# Antibody Fv designs against a DUF3168 domain-containing protein from Bacillaceae

Target sequence: MKLPINVVYDLLMNASEITSMINPDMIFKLYVPEEYHQIEHLPIVRINEISDYQEGFASDMPFSFVCSVQVDVWASTSKTLEQIQTVMDKLMAQNEWAQYSGGIDSDPDFNNTPRMYRRYRTTQQIDFN

Starting Fv, with each chain numbered sequentially: VH: EVQLVQSGAEVKKPGASVKVSCKASGYTLSKEILYWVRQAPGQGLEWIGEIRLGVNKINFNEKFKSRATLTVDTSTSTAYLELSSLRSEDTAVYYCARHYNAGYWGQGTLVTVSS VL: DIQMTQSPSSLSASVGDRVTITCKASQNIDLNVAWFQQKPGKAPKGLIRSADILESGVPSRFSGSGSGTDFTLTISSLQPEDFATYYCQQYYSSPSTFGQGTKVEIK

Modelled complex:
Amino acid sequence: MKLPINVVYDLLMNASEITSMINPDMIFKLYVPEEYHQIEHLPIVRINEISDYQEGFASDMPFSFVCSVQVDVWASTSKTLEQIQTVMDKLMAQNEWAQYSGGIDSDPDFNNTPRMYRRYRTTQQIDFN
Amino acid sequence: EVQLVQSGAEVKKPGASVKVSCKASGYTLSKEILYWVRQAPGQGLEWIGEIRLGVNKINFNEKFKSRATLTVDTSTSTAYLELSSLRSEDTAVYYCARHYNAGYWGQGTLVTVSS
Amino acid sequence: DIQMTQSPSSLSASVGDRVTITCKASQNIDLNVAWFQQKPGKAPKGLIRSADILESGVPSRFSGSGSGTDFTLTISSLQPEDFATYYCQQYYSSPSTFGQGTKVEIK
């Protein structure tokens, strides 16, 4: 099985609607390298895994997991974050990743840059065969 | 600040091949999406294909798929378009461009195909 | 293939005029439109991406709008250096396609 962060990374990188708004070089898994903590690189995306959850199982049905991914976006303005949110949520929903949490704050460790986070989840079934 | 610098003009005979280079200056090609477009004399812009480095995917206009090859040499930050079995209607200026921040097209490479 | 139809094919305008160029897609392409300027003998230059996002270094008199099938490039106050041919591009589906161009001439 592909790691959830790799699934989401590939979805973003294959979507021209995303890569027209965000430099593909600025889409990272796990962490943003220190040399890119500069305002001229905005917008920046980071994809993190949130813990997988086992959901119970119905009689005669295989186990399933809830896979959750957080996508962080830093941008120079909240308007840019809103534009990215709209396109990203649509892309993720079209690929069966449901948005279930999100927010906007500022990042004191990055010049108080506006940051949006979006949490997406999907259910994967475990094939024991 | 970022430039795409293409190779010089070429004159070819029908049936030959041409390889046009596009070198990135001011940054390194790593996860870029580069596409190629041509413009025949007096005509509009025609998309040839693209290379998506971050996911190792190449998409072609079906018109060119049998004759075109797109490659990238990451060590030199240089992209290449090779077009084989040239015909006179392939006479055009060939451009490389970035998908993101498309203000930075290459300067163009004139390819002339004549007997 | 998605067809992009520009209107008008050409126009004449005076310095200071507001110029509007439209582009119609043959199907819904959401916001997947870019706009380019090409001067004679030069490579195209990107102006707008994602229908309304201004490329870096492009003067603020340029703006884009639209979604779905109908898109507009606007020059709020035409300048002498804006004499050029303008193209729209869809990148919603492969192959990417361009409009036929709009030539802007200064009176």

All structures and binding effects here are predictions, and experiments might show something different.

## Heavy-chain p.Ser30Gly and p.Tyr100Gly

Heavy-chain Ser30, in CDR-H1, hydrogen-bonds to target Asp25, while Tyr100, in CDR-H3, lies along target Ser20, Met21, Ile22, Asn23 and Pro24. What happens when both become glycine?

The design is predicted to bind far worse than the template, meaning the best design so far, which here is the starting Fv. It has no reliable docked position. Glycine removes the side chain and loosens the backbone, so losing the broad tyrosine surface is a plausible cause, although this pair cannot separate the two changes.

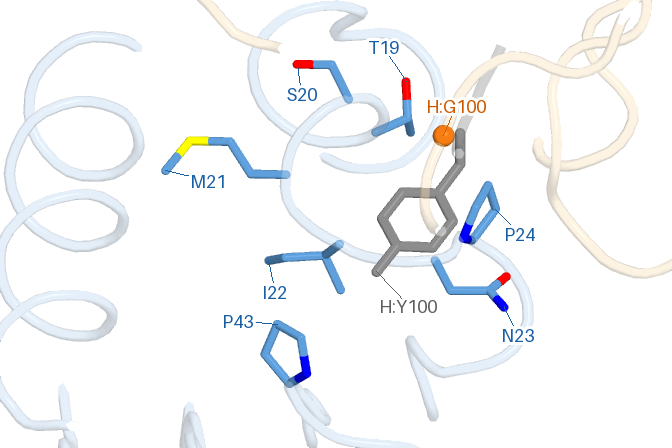
Heavy-chain p.Tyr100Gly, laid onto the template's pose beside target Thr19 to Pro24 and Pro43, with the old side chain gray, the new residue orange and the target blue. The close-ups each come from a single predicted structure, whose polar contacts are dashed; the discussion ignores those that don't recur across predictions.

## Heavy-chain p.Val55Ile and p.His99Phe

Heavy-chain Val55, in CDR-H2, rests on target Met13 and Asn14. His99, in CDR-H3, both packs against and hydrogen-bonds with target Ser16, Thr19 and Ser20. How does the complex respond to isoleucine at 55 and phenylalanine at 99?

The pair is computed to be favorable, and this design becomes the template. Ile55 keeps the valine's contacts and extends along the target helix to Tyr9 and Asp10. Phe99 covers the same residues as the histidine without its hydrogen bonds, and heavy-chain Lys57 gains a hydrogen bond to target Asn14. Added nonpolar packing may outweigh the lost polar bonds, but neither change can be credited alone.

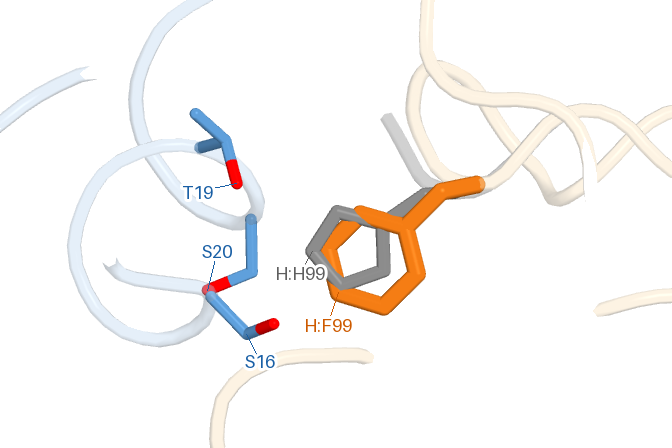
Heavy-chain p.His99Phe with target Ser16, Thr19 and Ser20.

## Light-chain p.Asp30Glu and p.Ser50Thr

Light-chain Asp30, in CDR-L1, forms a salt bridge with target Lys90, and Ser50, in CDR-L2, hydrogen-bonds to target Ser20. What follows from adding a carbon to each, giving glutamate and threonine?

Predicted binding is about the same, so the template stays. Glu30 keeps the salt bridge, and Thr50 keeps the hydrogen bond while also touching target Met21. Both changes preserve the original functional group, which probably explains why so little moves.

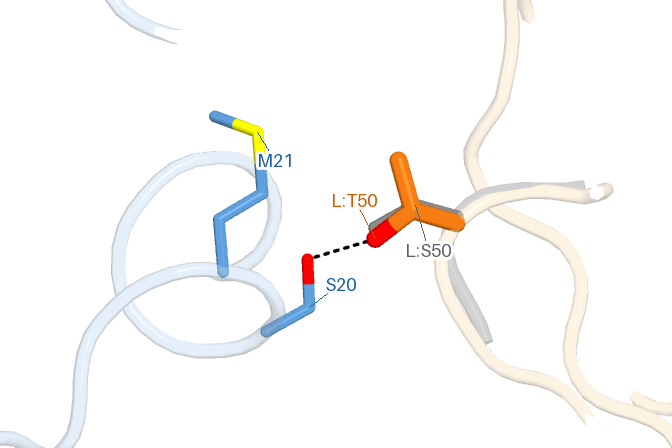
Light-chain p.Ser50Thr with target Ser20 and Met21.

## Light-chain p.Ser50His

The template still has light-chain Ser50, hydrogen-bonded to target Ser20. How does histidine fare in its place?

This change is predicted to stabilize the complex and is carried forward. His50 retains the bond to target Ser20 and also packs against target Glu17 and Met21. Imidazole combines hydrogen-bonding nitrogens with a flat ring, so it likely does the serine's job while covering more surface than serine or threonine can.

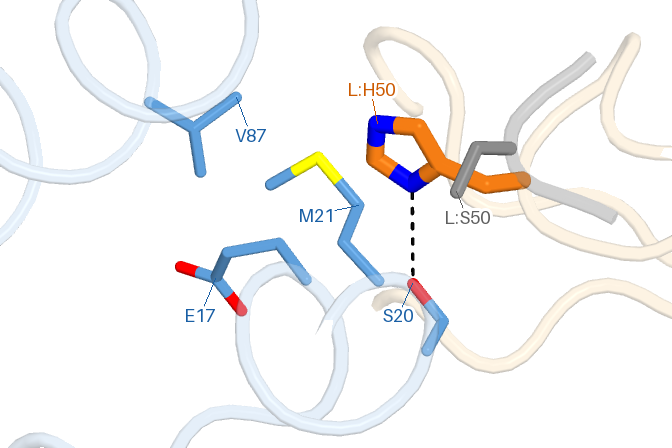
Light-chain p.Ser50His with target Glu17, Ser20, Met21 and Val87.

## Heavy-chain p.Gly54Asn

Heavy-chain Gly54, in CDR-H2, only grazes target Tyr9 and Met13. What does an asparagine side chain do here?

The computed effect is strongly unfavorable, and the template is kept. Asn54 packs on target Met13, and heavy-chain Ile33 picks up contact with target Pro24, so the contacts do not explain the loss. The loop may need glycine's backbone freedom, or it may sit too near the target helix to take a side chain comfortably.

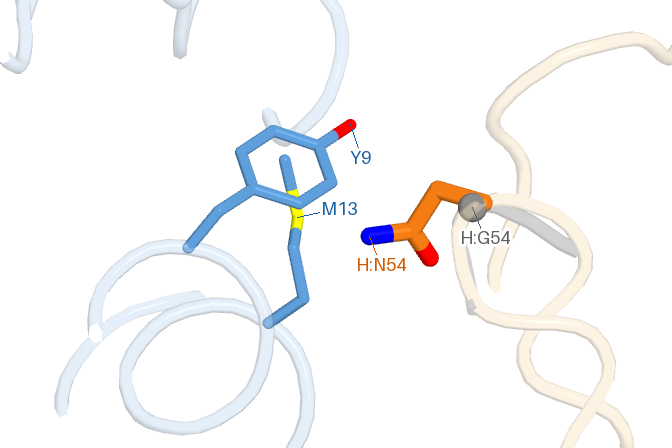
Heavy-chain p.Gly54Asn with target Tyr9 and Met13.

## Heavy-chain p.Phe99Ile and light-chain p.Asn32Gln

Heavy-chain Phe99 covers target Ser16, Thr19 and Ser20, while light-chain Asn32, in CDR-L1, brushes target Ser16 and Glu17. What is the effect of isoleucine at the first position and glutamine at the second?

Together they are predicted to destabilize the complex greatly, and neither is kept. Gln32 packs against target Glu17, but Ile99 has no persistent contact with the target. A shorter, branched side chain probably cannot reach the helix as the ring does, though the glutamine may share responsibility.

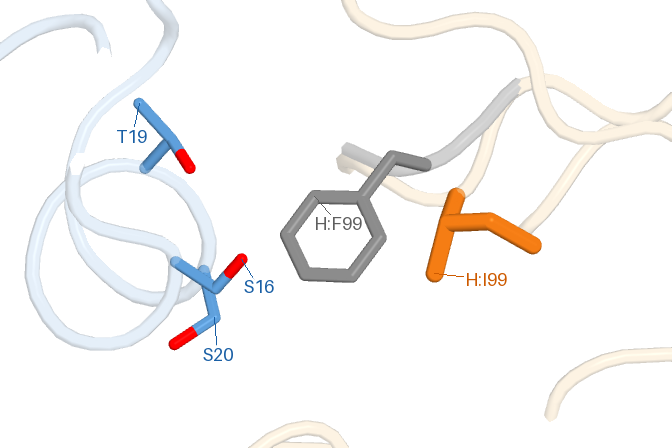
Heavy-chain p.Phe99Ile with target Ser16, Thr19 and Ser20.

## Heavy-chain p.Tyr100Pro

In this template, heavy-chain Tyr100 lies against target Ser20 and the loop residues Ile22, Asn23 and Pro24. How does proline compare?

Proline is predicted to bind much worse, leaving the template unchanged. The Fv cannot be placed on the target with confidence. Proline's small ring offers little of the tyrosine's reach, and its restricted backbone may also reshape CDR-H3.

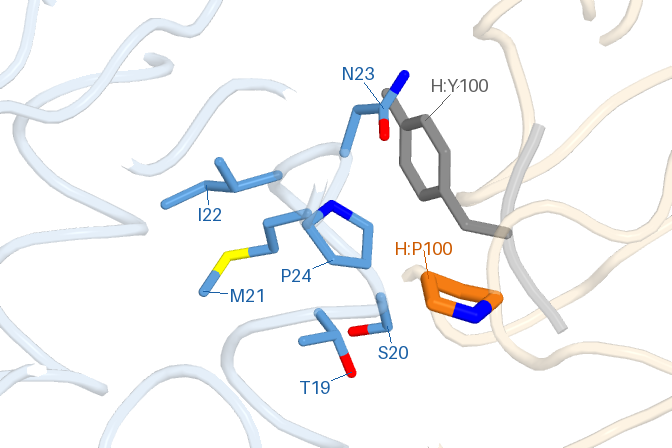
Heavy-chain p.Tyr100Pro with target Thr19 to Pro24.

## Heavy-chain p.Ile33Tyr

Heavy-chain Ile33, in CDR-H1, packs against target Thr19. What happens when it becomes tyrosine?

The change is computed to be highly unfavorable and is dropped. No dependable binding arrangement emerges, so there are no new contacts to assess. One reasonable inference is that the space beside target Thr19 suits a compact side chain and cannot take a long, rigid one.

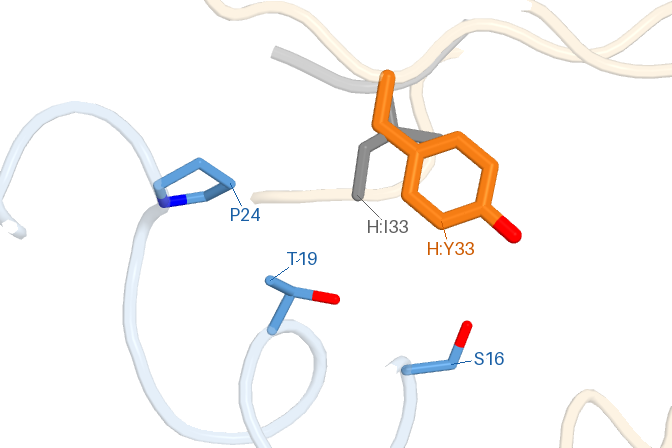
Heavy-chain p.Ile33Tyr, laid onto the template's pose near target Ser16, Thr19 and Pro24.

## Heavy-chain p.Gly54Ser and p.Tyr100Asp

Heavy-chain Gly54 sits just within reach of target Tyr9 and Met13, and Tyr100 covers target Ser20 and Ile22 to Pro24. What do serine at 54 and aspartate at 100 do together?

Predicted binding is far worse, and the template stands. The position of the Fv becomes uncertain. Aspartate puts a short, charged group where a ring was packed, and serine adds a side chain where asparagine was poorly tolerated. Either change, or both, could account for the result.

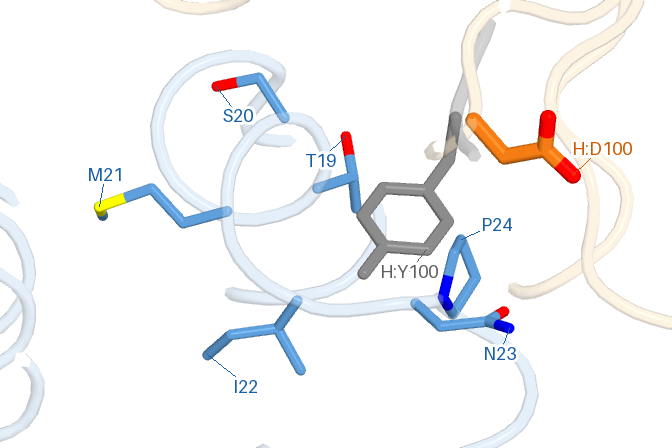
Heavy-chain p.Tyr100Asp, laid onto the template's pose beside target Thr19 to Pro24.

## Heavy-chain p.Gly54Asp

With heavy-chain Gly54 making only glancing contact with target Tyr9 and Met13, how does a lone change to aspartate turn out?

It is predicted to destabilize the complex severely and is not retained. The design has no trustworthy docked position. Burying a charge near target Met13 could be costly, but neutral asparagine also fares poorly, so the loss of glycine itself is the likelier shared cause.

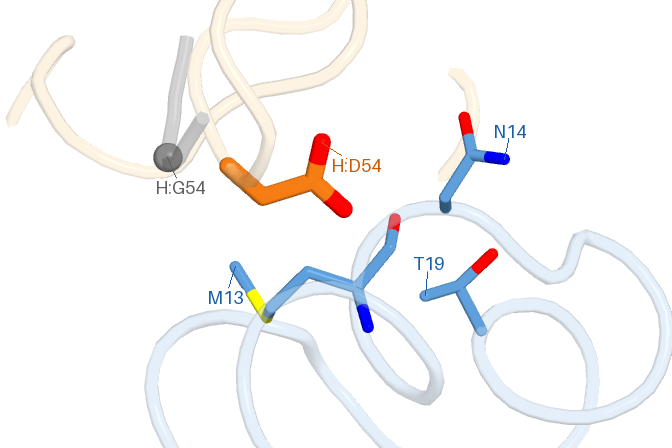
Heavy-chain p.Gly54Asp, laid onto the template's pose near target Met13, Asn14 and Thr19.

## Heavy-chain p.Tyr100Phe

Heavy-chain Tyr100 contacts target Ser20, Ile22, Asn23 and Pro24. What happens when phenylalanine takes its place, removing only the hydroxyl?

The computed effect is roughly neutral, and the template keeps its tyrosine. Phe100 packs against the same target residues. This suggests that the aromatic ring does the work at this position and the hydroxyl adds little.

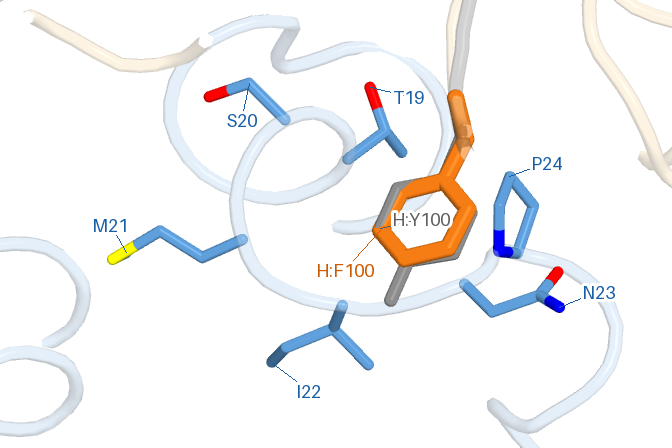
Heavy-chain p.Tyr100Phe with target Thr19 to Pro24.

## Heavy-chain p.Gly54Phe

Heavy-chain Gly54 skims target Tyr9 and Met13, both of which offer nonpolar surface. How does phenylalanine fare next to them?

This design is predicted to bind far worse than the template, which remains in place. Phe54 does pack on target Met13, but that contact does not account for the result. Polar, charged and aromatic replacements all do poorly, pointing to a limit on space or backbone shape more than on side-chain chemistry.

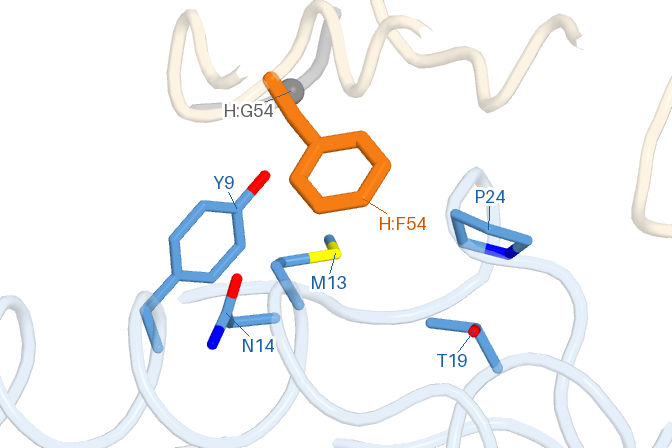
Heavy-chain p.Gly54Phe with target Tyr9, Met13, Asn14, Thr19 and Pro24.

## Heavy-chain p.Ser30Arg

In the current template, heavy-chain Ser30 has only marginal contact with target Asp25. What does arginine do from the same position?

Arginine is computed to be favorable, and the design becomes the new template. Arg30 packs against target Asp25 and hydrogen-bonds to target Tyr36. Its length probably lets it engage surface beyond serine's reach. Its positive charge may also suit a spot where target Asp25 lies close to the similarly charged heavy-chain Glu32, although no salt bridge is seen.

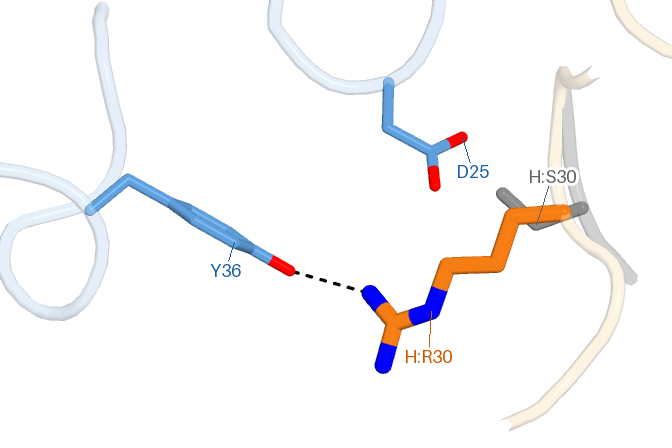
Heavy-chain p.Ser30Arg with target Asp25 and Tyr36.

## Heavy-chain p.Ile33Arg

Heavy-chain Ile33 now rests against target Thr19 and Pro24. What is the effect of arginine here?

A large destabilization of the complex is predicted, so isoleucine stays. Arg33 hydrogen-bonds to target Ser16 and Thr19. Elsewhere, heavy-chain Lys31 gains a hydrogen bond to the backbone of target Pro24, and light-chain His50 and Ile53 touch target Val87 and Met21, respectively. However, heavy-chain Arg52 loses its hydrogen bonds to target Ser16 and the Met13 backbone, along with its packing on target Asn14.

Like tyrosine, arginine is probably too large for this site, and it appears to displace Arg52. New hydrogen bonds need not help when they come at a neighbor's expense.

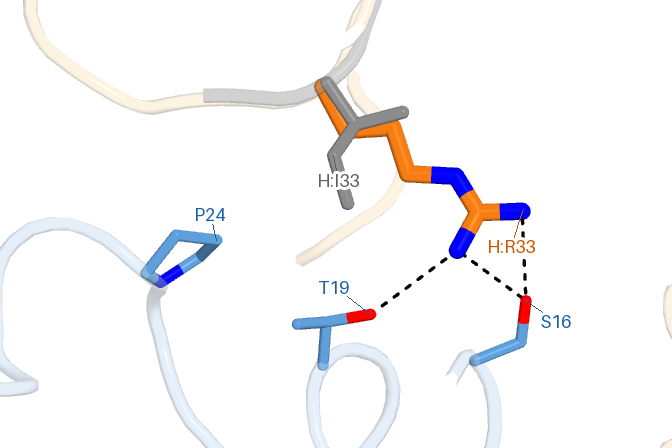
Heavy-chain p.Ile33Arg with target Ser16, Thr19 and Pro24.

## Light-chain p.Tyr91Ile

Light-chain Tyr91, in CDR-L3, packs against target Ser16 and Ser20 and hydrogen-bonds to the latter. How does isoleucine compare?

The design is predicted to bind worse, and the template is retained. Ile91 still touches target Ser16 but loses both the packing and the hydrogen bond at target Ser20. It likely lacks the reach and the polar tip that this spot rewards, though their separate contributions are unknown.

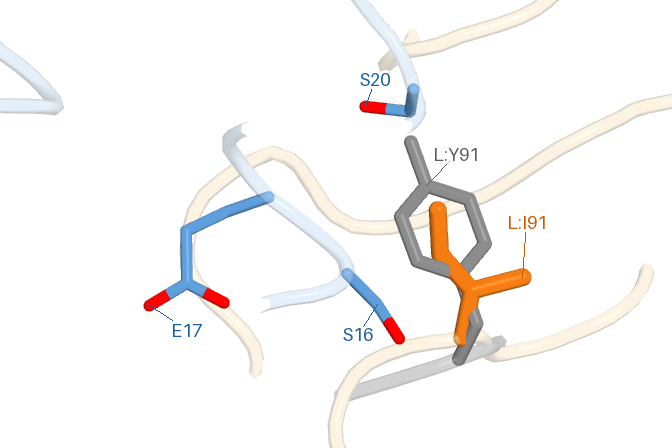
Light-chain p.Tyr91Ile with target Ser16, Glu17 and Ser20.

## Heavy-chain p.Tyr100Val

Heavy-chain Tyr100 spans target Ser20 through Pro24 in this template. What happens with valine, a small nonpolar residue?

Valine is computed to be strongly unfavorable and is not carried forward. Val100 touches only target Pro24, and light-chain His50 loses its hydrogen bond to target Ser20. Nonpolar character alone seems insufficient, since phenylalanine preserves the coverage and valine does not.

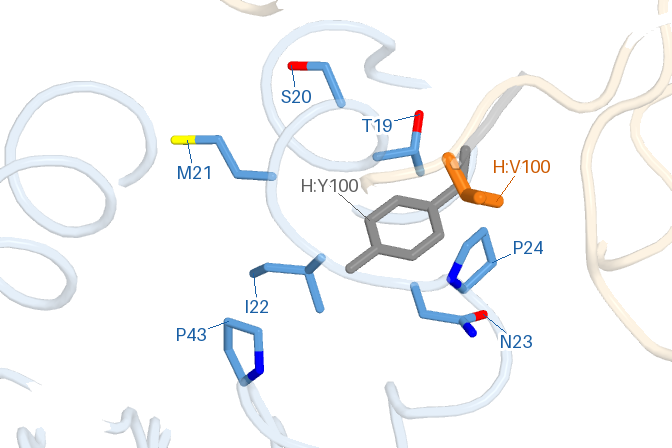
Heavy-chain p.Tyr100Val with target Thr19 to Pro24 and Pro43.

## Heavy-chain p.Tyr100Asn

The stretch covered by heavy-chain Tyr100, target Ser20 to Pro24, includes polar side chains and backbone groups. How does asparagine fare against it?

Predicted binding is much worse, and the tyrosine is kept. No convincing placement of the Fv is found. Asparagine can form hydrogen bonds, but it presumably lacks the broad face that tyrosine and phenylalanine present to this loop.

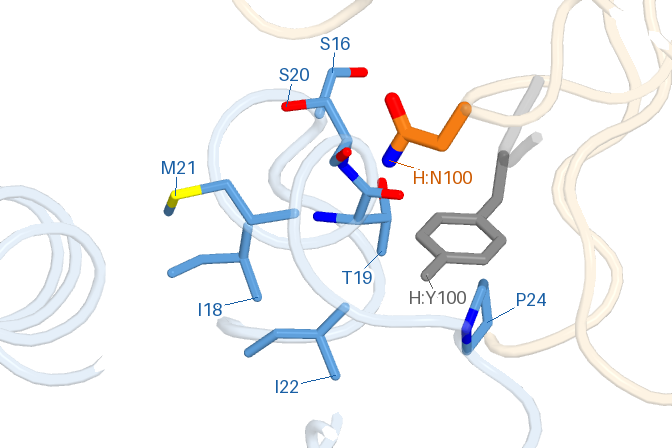
Heavy-chain p.Tyr100Asn, laid onto the template's pose near target Ser16, Ile18 to Ile22 and Pro24.

## The resulting design and what the target wants

The best design carries heavy-chain p.Ser30Arg, p.Val55Ile and p.His99Phe with light-chain p.Ser50His. It is predicted to bind far better than the starting Fv, and its interface is modelled with confidence.

Its sequence: VH: EVQLVQSGAEVKKPGASVKVSCKASGYTLRKEILYWVRQAPGQGLEWIGEIRLGINKINFNEKFKSRATLTVDTSTSTAYLELSSLRSEDTAVYYCARFYNAGYWGQGTLVTVSS VL: DIQMTQSPSSLSASVGDRVTITCKASQNIDLNVAWFQQKPGKAPKGLIRHADILESGVPSRFSGSGSGTDFTLTISSLQPEDFATYYCQQYYSSPSTFGQGTKVEIK

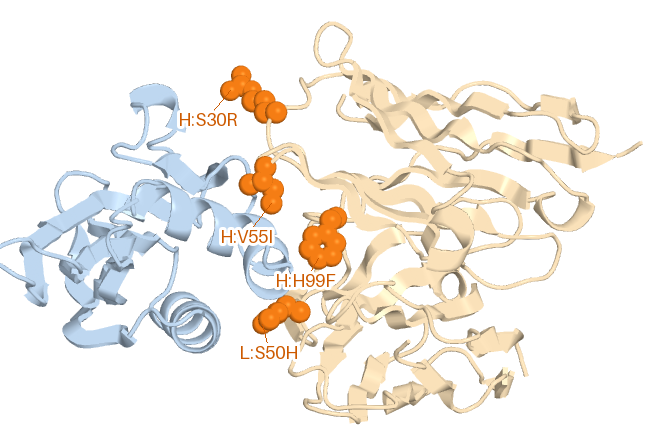
The whole final complex, with the target pale blue, the Fv pale orange and the side chains that differ from the start as orange spheres.

The predictions favor a binder centered on the target's helical residues Met13 to Met21 and the loop that follows, through Asp25. Heavy-chain 100 needs an aromatic ring, either tyrosine or phenylalanine, to cover target Ser20 to Pro24. Phenylalanine at heavy-chain 99 and isoleucine at 55 are favored as a pair, packing around target Thr19 and Met13, respectively. Near target Ser20, the preference is for rings that can also hydrogen-bond, as light-chain His50 and Tyr91 do.

Toward the edges, the predictions favor arginine at heavy-chain 30, reaching target Asp25 and Tyr36. An acidic residue at light-chain 30 pairs with target Lys90. Heavy-chain Lys31 and Arg52 and light-chain Arg49 supply hydrogen bonds to the target backbone and look worth preserving, though none is changed directly.

The predictions argue against replacing heavy-chain Gly54, putting bulky residues in place of heavy-chain Ile33, or trading the interface rings for smaller side chains. Added contacts appear to help when they fit around the existing ones without disturbing them.